A tryptophan on a strand, beside a helical stretch rich in aromatic and leucine side chains, marks this site on L-2,4-diaminobutyric acid acetyltransferase from Alcaligenaceae.

Target sequence: MIDTALNTSQTYSQHSQAEGAAQNNSHQLRAPARADGYDIWQLISQCPPLDLNSVYSYLLLCEHFDKTCVVAQANGQIDGFVSAYQPPDKADVLFIWQVAVHERGRGHGLGQQMLSSLLERPNLAHIRYLETTVGPDNAASRRMFAAVARNMGAGIEESPLFEPELFGPEAHDDERLLKIGPLRPTPG

Starting minibinder, 67 residues: SIDDEPFTDVDRFLLMLAGIQYIPRDRTPEEVEALFARIEAARSVGDGHRVLDAFLRGEDVREVELS

Modelled complex:
Amino acid sequence: MIDTALNTSQTYSQHSQAEGAAQNNSHQLRAPARADGYDIWQLISQCPPLDLNSVYSYLLLCEHFDKTCVVAQANGQIDGFVSAYQPPDKADVLFIWQVAVHERGRGHGLGQQMLSSLLERPNLAHIRYLETTVGPDNAASRRMFAAVARNMGAGIEESPLFEPELFGPEAHDDERLLKIGPLRPTPG
Amino acid sequence: SIDDEPFTDVDRFLLMLAGIQYIPRDRTPEEVEALFARIEAARSVGDGHRVLDAFLRGEDVREVELS
């Protein structure tokens, strides 16, 4: 089972520091297309400490998960990406995997804008909860998702997903579930 | 070439998840199980891609040649 916890700590910290600062560049928010895959891989490679997956994985996300992913584009460049999917056994849940914002796009709440735009899509009108996983030190991601919850008028809960003792006698950080919802249906 | 790149665990997960999303109503449980077995056996991106494409076209994935 792939347990790729979403790591957005660097991204979220910079958004929090500057969210009230300025209105400047407007990004176009859209679904990715097949042609975006390599550019998305390059974006992720420039966003430590996010895990960098294969180029093929980003091509798959663009080709087969385009309706649950978002790119943010300005000046011919991709400055943001959200990867997400619907867990097969949870029909009203959208699981957020990676949220990446390039340095060029920081300071304007771009991560929050991408998540909000995703939830406004007609094909996601049935979604009642956002879920993601966070490690114990990822306060920036927690702040970003809390801001999303506030903007949506939704609750946010954090709960254990994998307790440290499940990893045996060696010390290990837990992975915790963030659950945002219930979300109101998007008006048609 | 991307086809020659190693087939990672993340690649495998995403390809299997894509298969679940696209399972046509006329597929039997045996055909779905064959899909997952072939994806698990794939060692390159090209092999994994060919298996999923064959499944989506309605071809027998057990007959797909892996390099």

Structures and outcomes alike are computed, with nothing measured in a lab. Each mutant edits the best design so far and is ranked against it; its edits carry forward only where stated.

## Mutant 1

Problem: What's the verdict on D9I with L14A?

Solution: Unfavourable, with weaker predicted binding. Binder Leu14, in helix 1, nestles among target Ser57, Leu60, Leu61, Phe65 and Trp97, whereas binder Asp9 only grazes target Ile2. The mutant has no reliable pose, but alanine probably leaves that largely hydrophobic pocket underfilled.

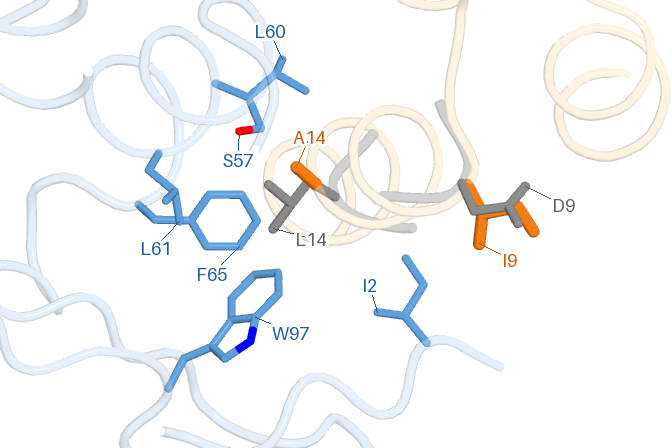
L14A and D9I overlaid on the earlier pose, with old side chains gray, new ones orange and target residues, including Ile2, Leu60 and Trp97, blue. In every panel, a dashed line is a polar contact in that particular model; some don't hold up in repeat predictions, and the text doesn't count them.

## Mutant 2

Problem: What is the net effect on binding of F7L with V32I?

Solution: A large predicted gain, and both edits carry forward. In the binder's opening loop, Leu7 rests against target Tyr56 as phenylalanine did, while position 32 in helix 2 makes no lasting contact either way. Leucine may fit the ring better, though neither edit is tested alone.

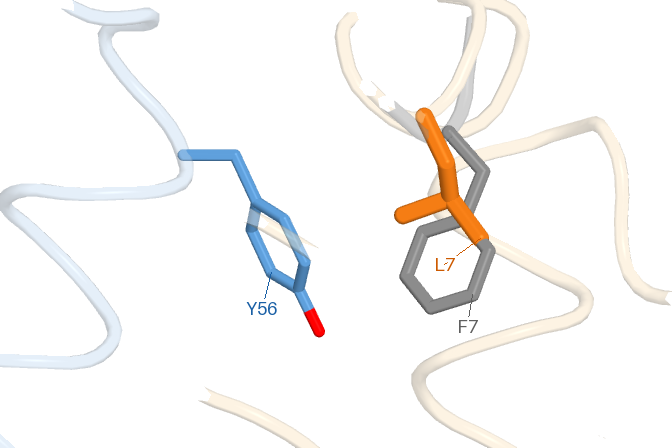
F7L beside target Tyr56.

## Mutant 3

Problem: Do I20Y and S44R make a better or a worse binder?

Solution: A far worse binder, by prediction. Beforehand, binder Ile20 touches target Pro88, and binder Ser44 has no steady partner. The mutant cannot be placed confidently, and those contacts do not explain the drop.

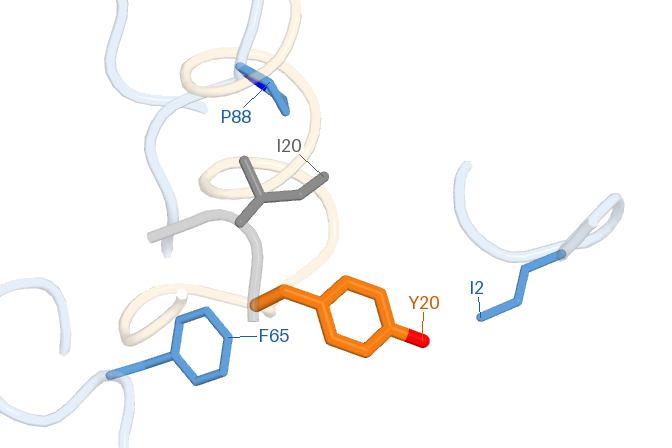
I20Y overlaid on the earlier pose, near target Ile2, Phe65 and Pro88.

## Mutant 4

Problem: What's the verdict on L17F with Q21I?

Solution: Unfavourable: modelled binding weakens. In binder helix 1, Phe17 keeps leucine's contacts with target Phe65, Tyr85 and Pro88. Binder Gln21, however, hydrogen-bonds to the backbone of target His64 and touches Phe65, while isoleucine merely brushes target Gln86. Losing that polar link plausibly contributes.

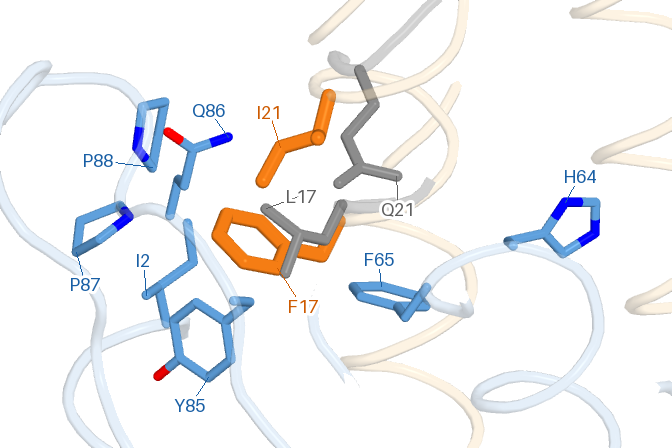
L17F and Q21I with target His64, Phe65, Tyr85, Gln86 and Pro88.

## Mutant 5

Problem: What net effect do D11E and F13L have on binding?

Solution: A large predicted loss. Binder Glu11 retains aspartate's hydrogen bond to target Ser54 and contact with Tyr56, but loses the bond to the Ser57 backbone, perhaps through its extra length. Binder Leu13 gives up phenylalanine's contacts with target Ile2 and Tyr85. Target Tyr56 also loses binder Leu7, though it gains a hydrogen bond from binder His49.

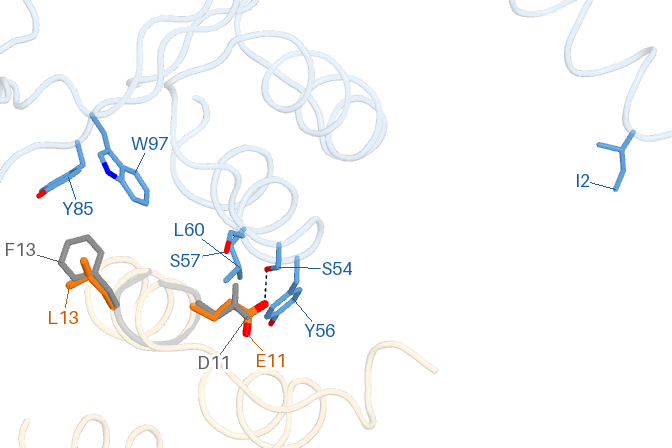
D11E and F13L with target Ile2, Ser54, Tyr56, Ser57 and Tyr85.

## Mutant 6

Problem: Is the binder better or worse with V10L and E40R?

Solution: Worse, as modelled. Binder Leu10 meets target Asn53 and Trp97 just as valine does, and position 40 in helix 2 has no steady partner in either form. Compact valine may fit better, but the contacts leave the cause open.

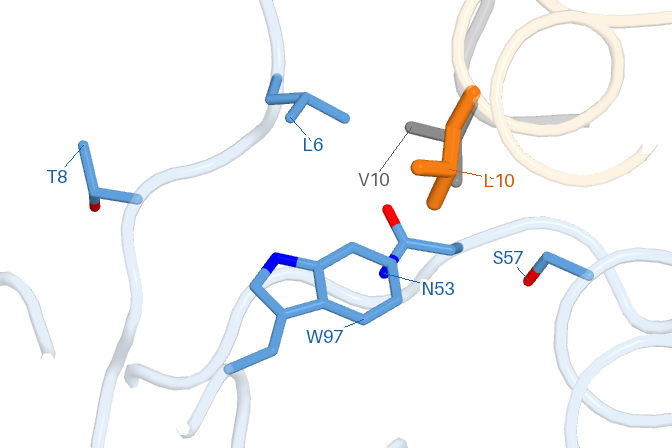
V10L near target Asn53, Ser57 and Trp97.

## Mutant 7

Problem: What's the verdict on L14V with L17P?

Solution: Strongly unfavourable, with much weaker predicted binding. The two binder leucines cover a surface that includes target Leu60, Phe65, Tyr85 and Trp97, and no dependable pose emerges without them. Valine reaches less far, and proline probably distorts helix 1.

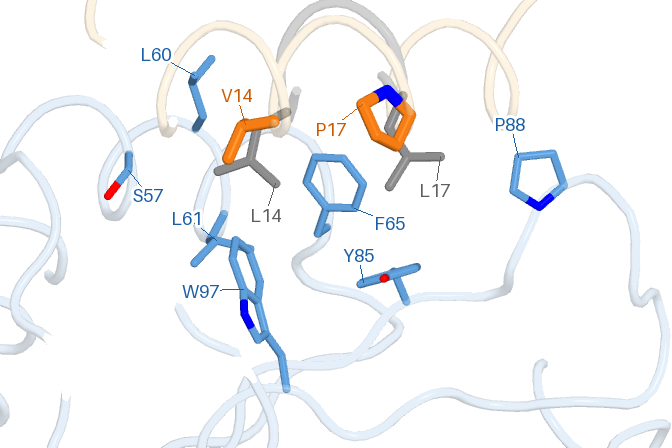
L14V and L17P overlaid on the earlier pose, with target Leu60, Phe65, Tyr85 and Trp97.

## Mutant 8

Problem: What is the net effect of F13L with F36Y?

Solution: A net loss in computed binding. Binder position 13 again lets go of target Ile2 and Tyr85, suggesting that leucine lacks the ring's reach. In binder helix 2, Tyr36 loses phenylalanine's contact with target Met1, so either edit could be responsible.

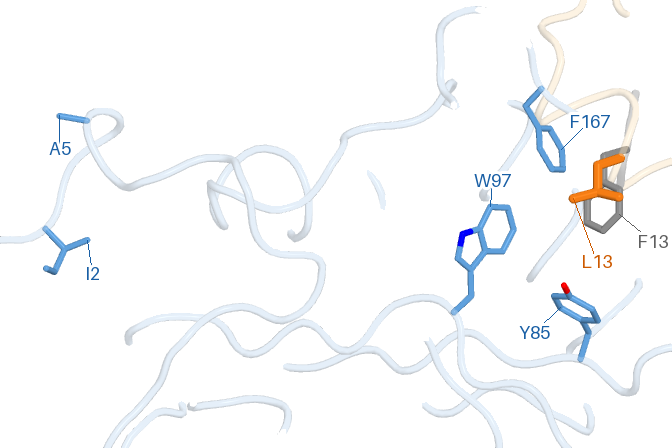
F13L near target Ile2, Tyr85 and Trp97.

## Mutant 9

Problem: Could you assess whether L14V with A18K gives a better or a worse binder?

Solution: A much worse one, by prediction. Binder Ala18 sits against target His64 and Phe65, next to the pocket holding binder Leu14. The mutant's pose is uncertain, but long, charged lysine may crowd this patch while valine underfills the pocket.

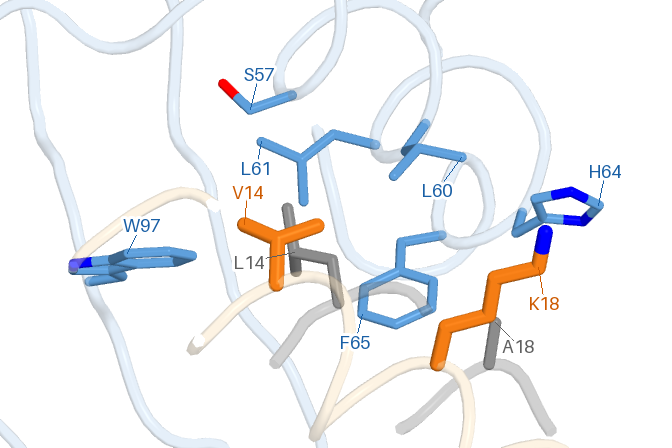
L14V and A18K with target Leu60, His64, Phe65 and Trp97.

## Mutant 10

Problem: What's the verdict on F36Y with V45W?

Solution: Unfavourable, with weaker binding expected. Binder position 36 again loses target Met1. Binder Trp45 touches target Tyr56 as valine does, but binder Ile2 leaves that ring, and binder Gln21 loses its bond to the target His64 backbone. Tryptophan's bulk may shift the binder.

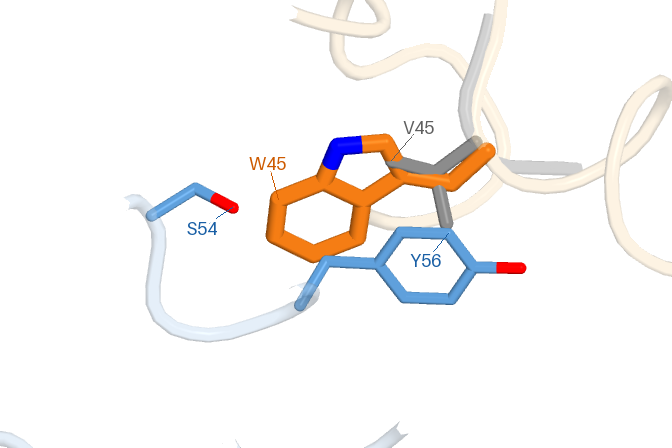
V45W beside target Ser54 and Tyr56.

## Mutant 11

Problem: On balance, how do L7V and F13M affect binding?

Solution: They bring a large predicted loss. Binder Val7, shorter than leucine, no longer holds target Tyr56. Binder Met13 touches target Trp97 instead of Ile2 and Tyr85, which apparently cannot make up for the lost packing.

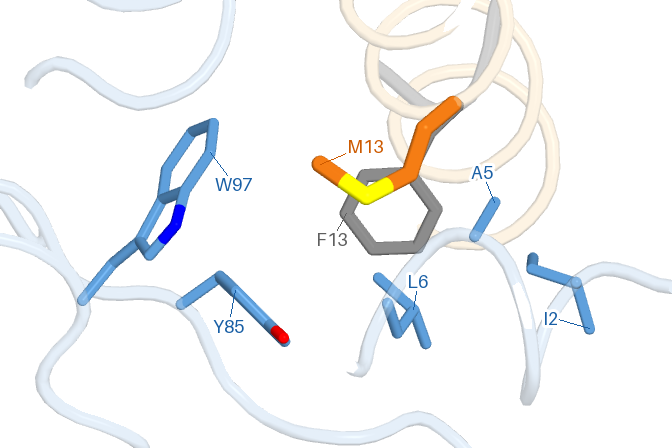
F13M with target Ile2, Tyr85 and Trp97.

## Mutant 12

Problem: Do D26P and S44R turn this into a better or a worse binder?

Solution: A better binder, as predicted by the model, and both edits stay. Neither position contacts the target steadily, before or after. Elsewhere, binder Tyr22 gains a hydrogen bond to target His64, binder Leu56 meets that histidine, and binder Arg43 meets target Tyr56. Binder Ile2, Phe13 and Ala18 lose target Tyr56, Ile2 and His64, respectively. The effect looks indirect, perhaps from proline stiffening the loop after helix 1.

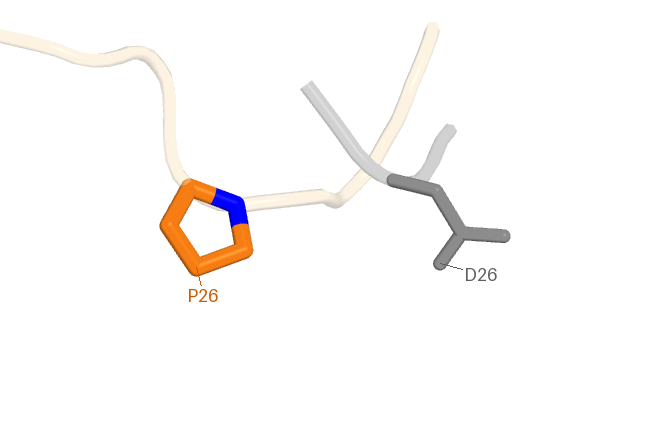
D26P, with the old binder overlaid on the new pose and no target residue close enough to draw.

## Mutant 13

Problem: What's the verdict on V10L with L17F?

Solution: Very unfavourable: predicted binding falls sharply. Binder Val10 lies against target Asn53 and Trp97, and binder Leu17 against target Phe65, Tyr85 and Pro88. Enlarging both may keep helix 1 from seating, though there is no trustworthy pose to confirm it.

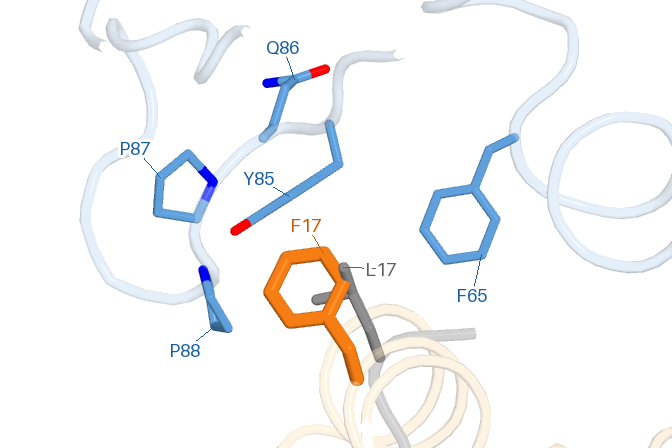
L17F near target Phe65, Tyr85 and Pro88.

## Mutant 14

Problem: What is the net effect of T8Y with F13L?

Solution: A large loss in modelled binding. Binder Thr8, in the opening loop, only skims target Ser54, while binder Phe13 leans on target Tyr85. The mutant's placement is unresolved. Removing the ring at position 13 may hurt again, but the added tyrosine could too.

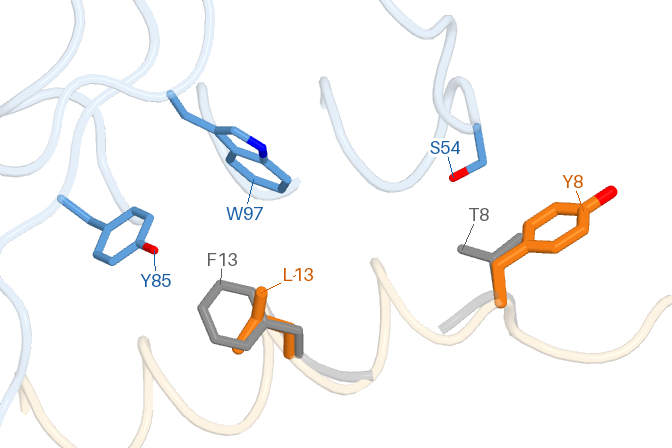
T8Y and F13L overlaid on the earlier pose, with target Ser54, Tyr85 and Trp97.

## Mutant 15

Problem: Would you judge the binder better or worse with L15I and I20Y?

Solution: Better, by prediction, and both edits are kept. In binder helix 1, Ile15 and Tyr20 preserve the contacts with target Leu60 and Pro88, respectively. Binder Ala18 regains target His64 and binder Ile32 reaches target Met1, while binder Arg43 slips off target Tyr56, suggesting a subtle reseating. The design now holds both edits of mutant 3, so their effect appears to depend on the surrounding sequence.

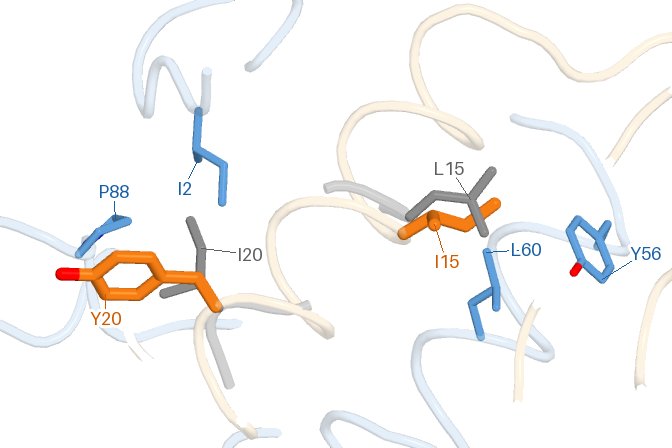
L15I and I20Y near target Leu60 and Pro88, with the old binder overlaid on the new pose.

## Mutant 16

Problem: What's the verdict on M16Y with R43F?

Solution: Unfavourable, with weaker computed binding. Binder Met16 contacts target Ile2, and binder Arg43 grazes target Tyr56; neither aromatic replacement finds a steady partner. Flexible chains may reach where rigid rings cannot.

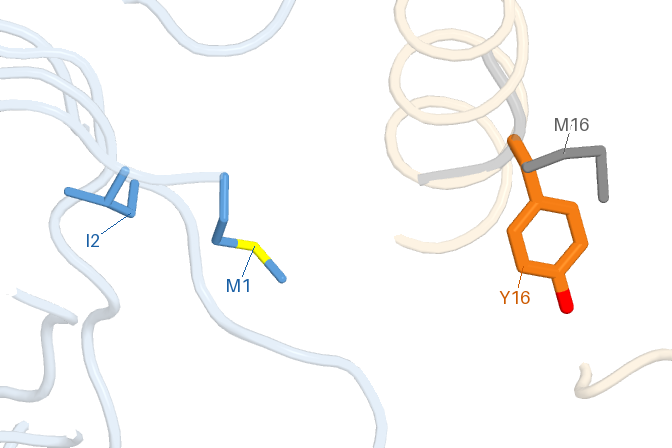
M16Y near target Met1 and Ile2.

## What this target wants

The best design overall is mutant 15, which carries F7L, L15I, I20Y, D26P, V32I and S44R and is predicted to bind far better than the start.

Final sequence: SIDDEPLTDVDRFLIMLAGYQYIPRPRTPEEIEALFARIEAARRVGDGHRVLDAFLRGEDVREVELS

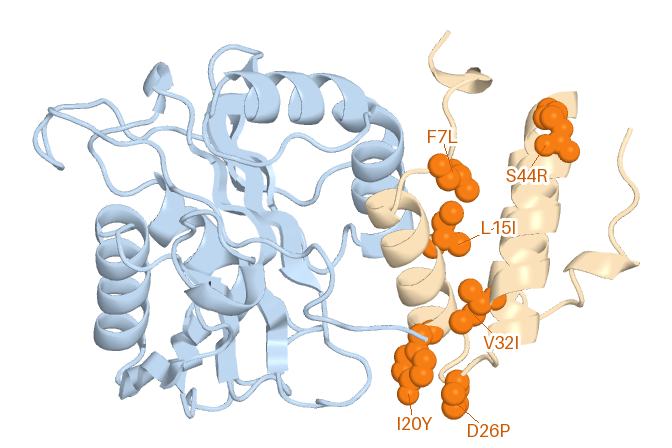
The whole final complex, with the target pale blue, the binder pale orange and side chains that differ from the start as orange spheres.

The predictions favour a closely fitted hydrophobic face on binder helix 1: leucine at 14 for the pocket around target Leu60, Phe65 and Trp97, phenylalanine at 13 for target Tyr85, and leucine at 17 for target Phe65, Tyr85 and Pro88. Small binder Val10 and Ala18 and flexible Met16 complete this face, with Ile15 and Tyr20 favoured as a pair in the final background.

They also favour polar anchors at both ends: binder Asp11 bonding to target Ser54 and the Ser57 backbone, and binder Gln21 and Tyr22 bonding to target His64. In the binder's loops, leucine at 7 appears to suit target Tyr56, and proline at 26 may help indirectly.

Because edits come in pairs, these single-position preferences remain inferences. The predictions argue against shrinking binder Leu7 or Leu14, removing the Phe13 ring, lengthening Asp11, making Gln21 nonpolar, adding bulk at 10, 17, 18 or 45, and putting proline inside helix 1.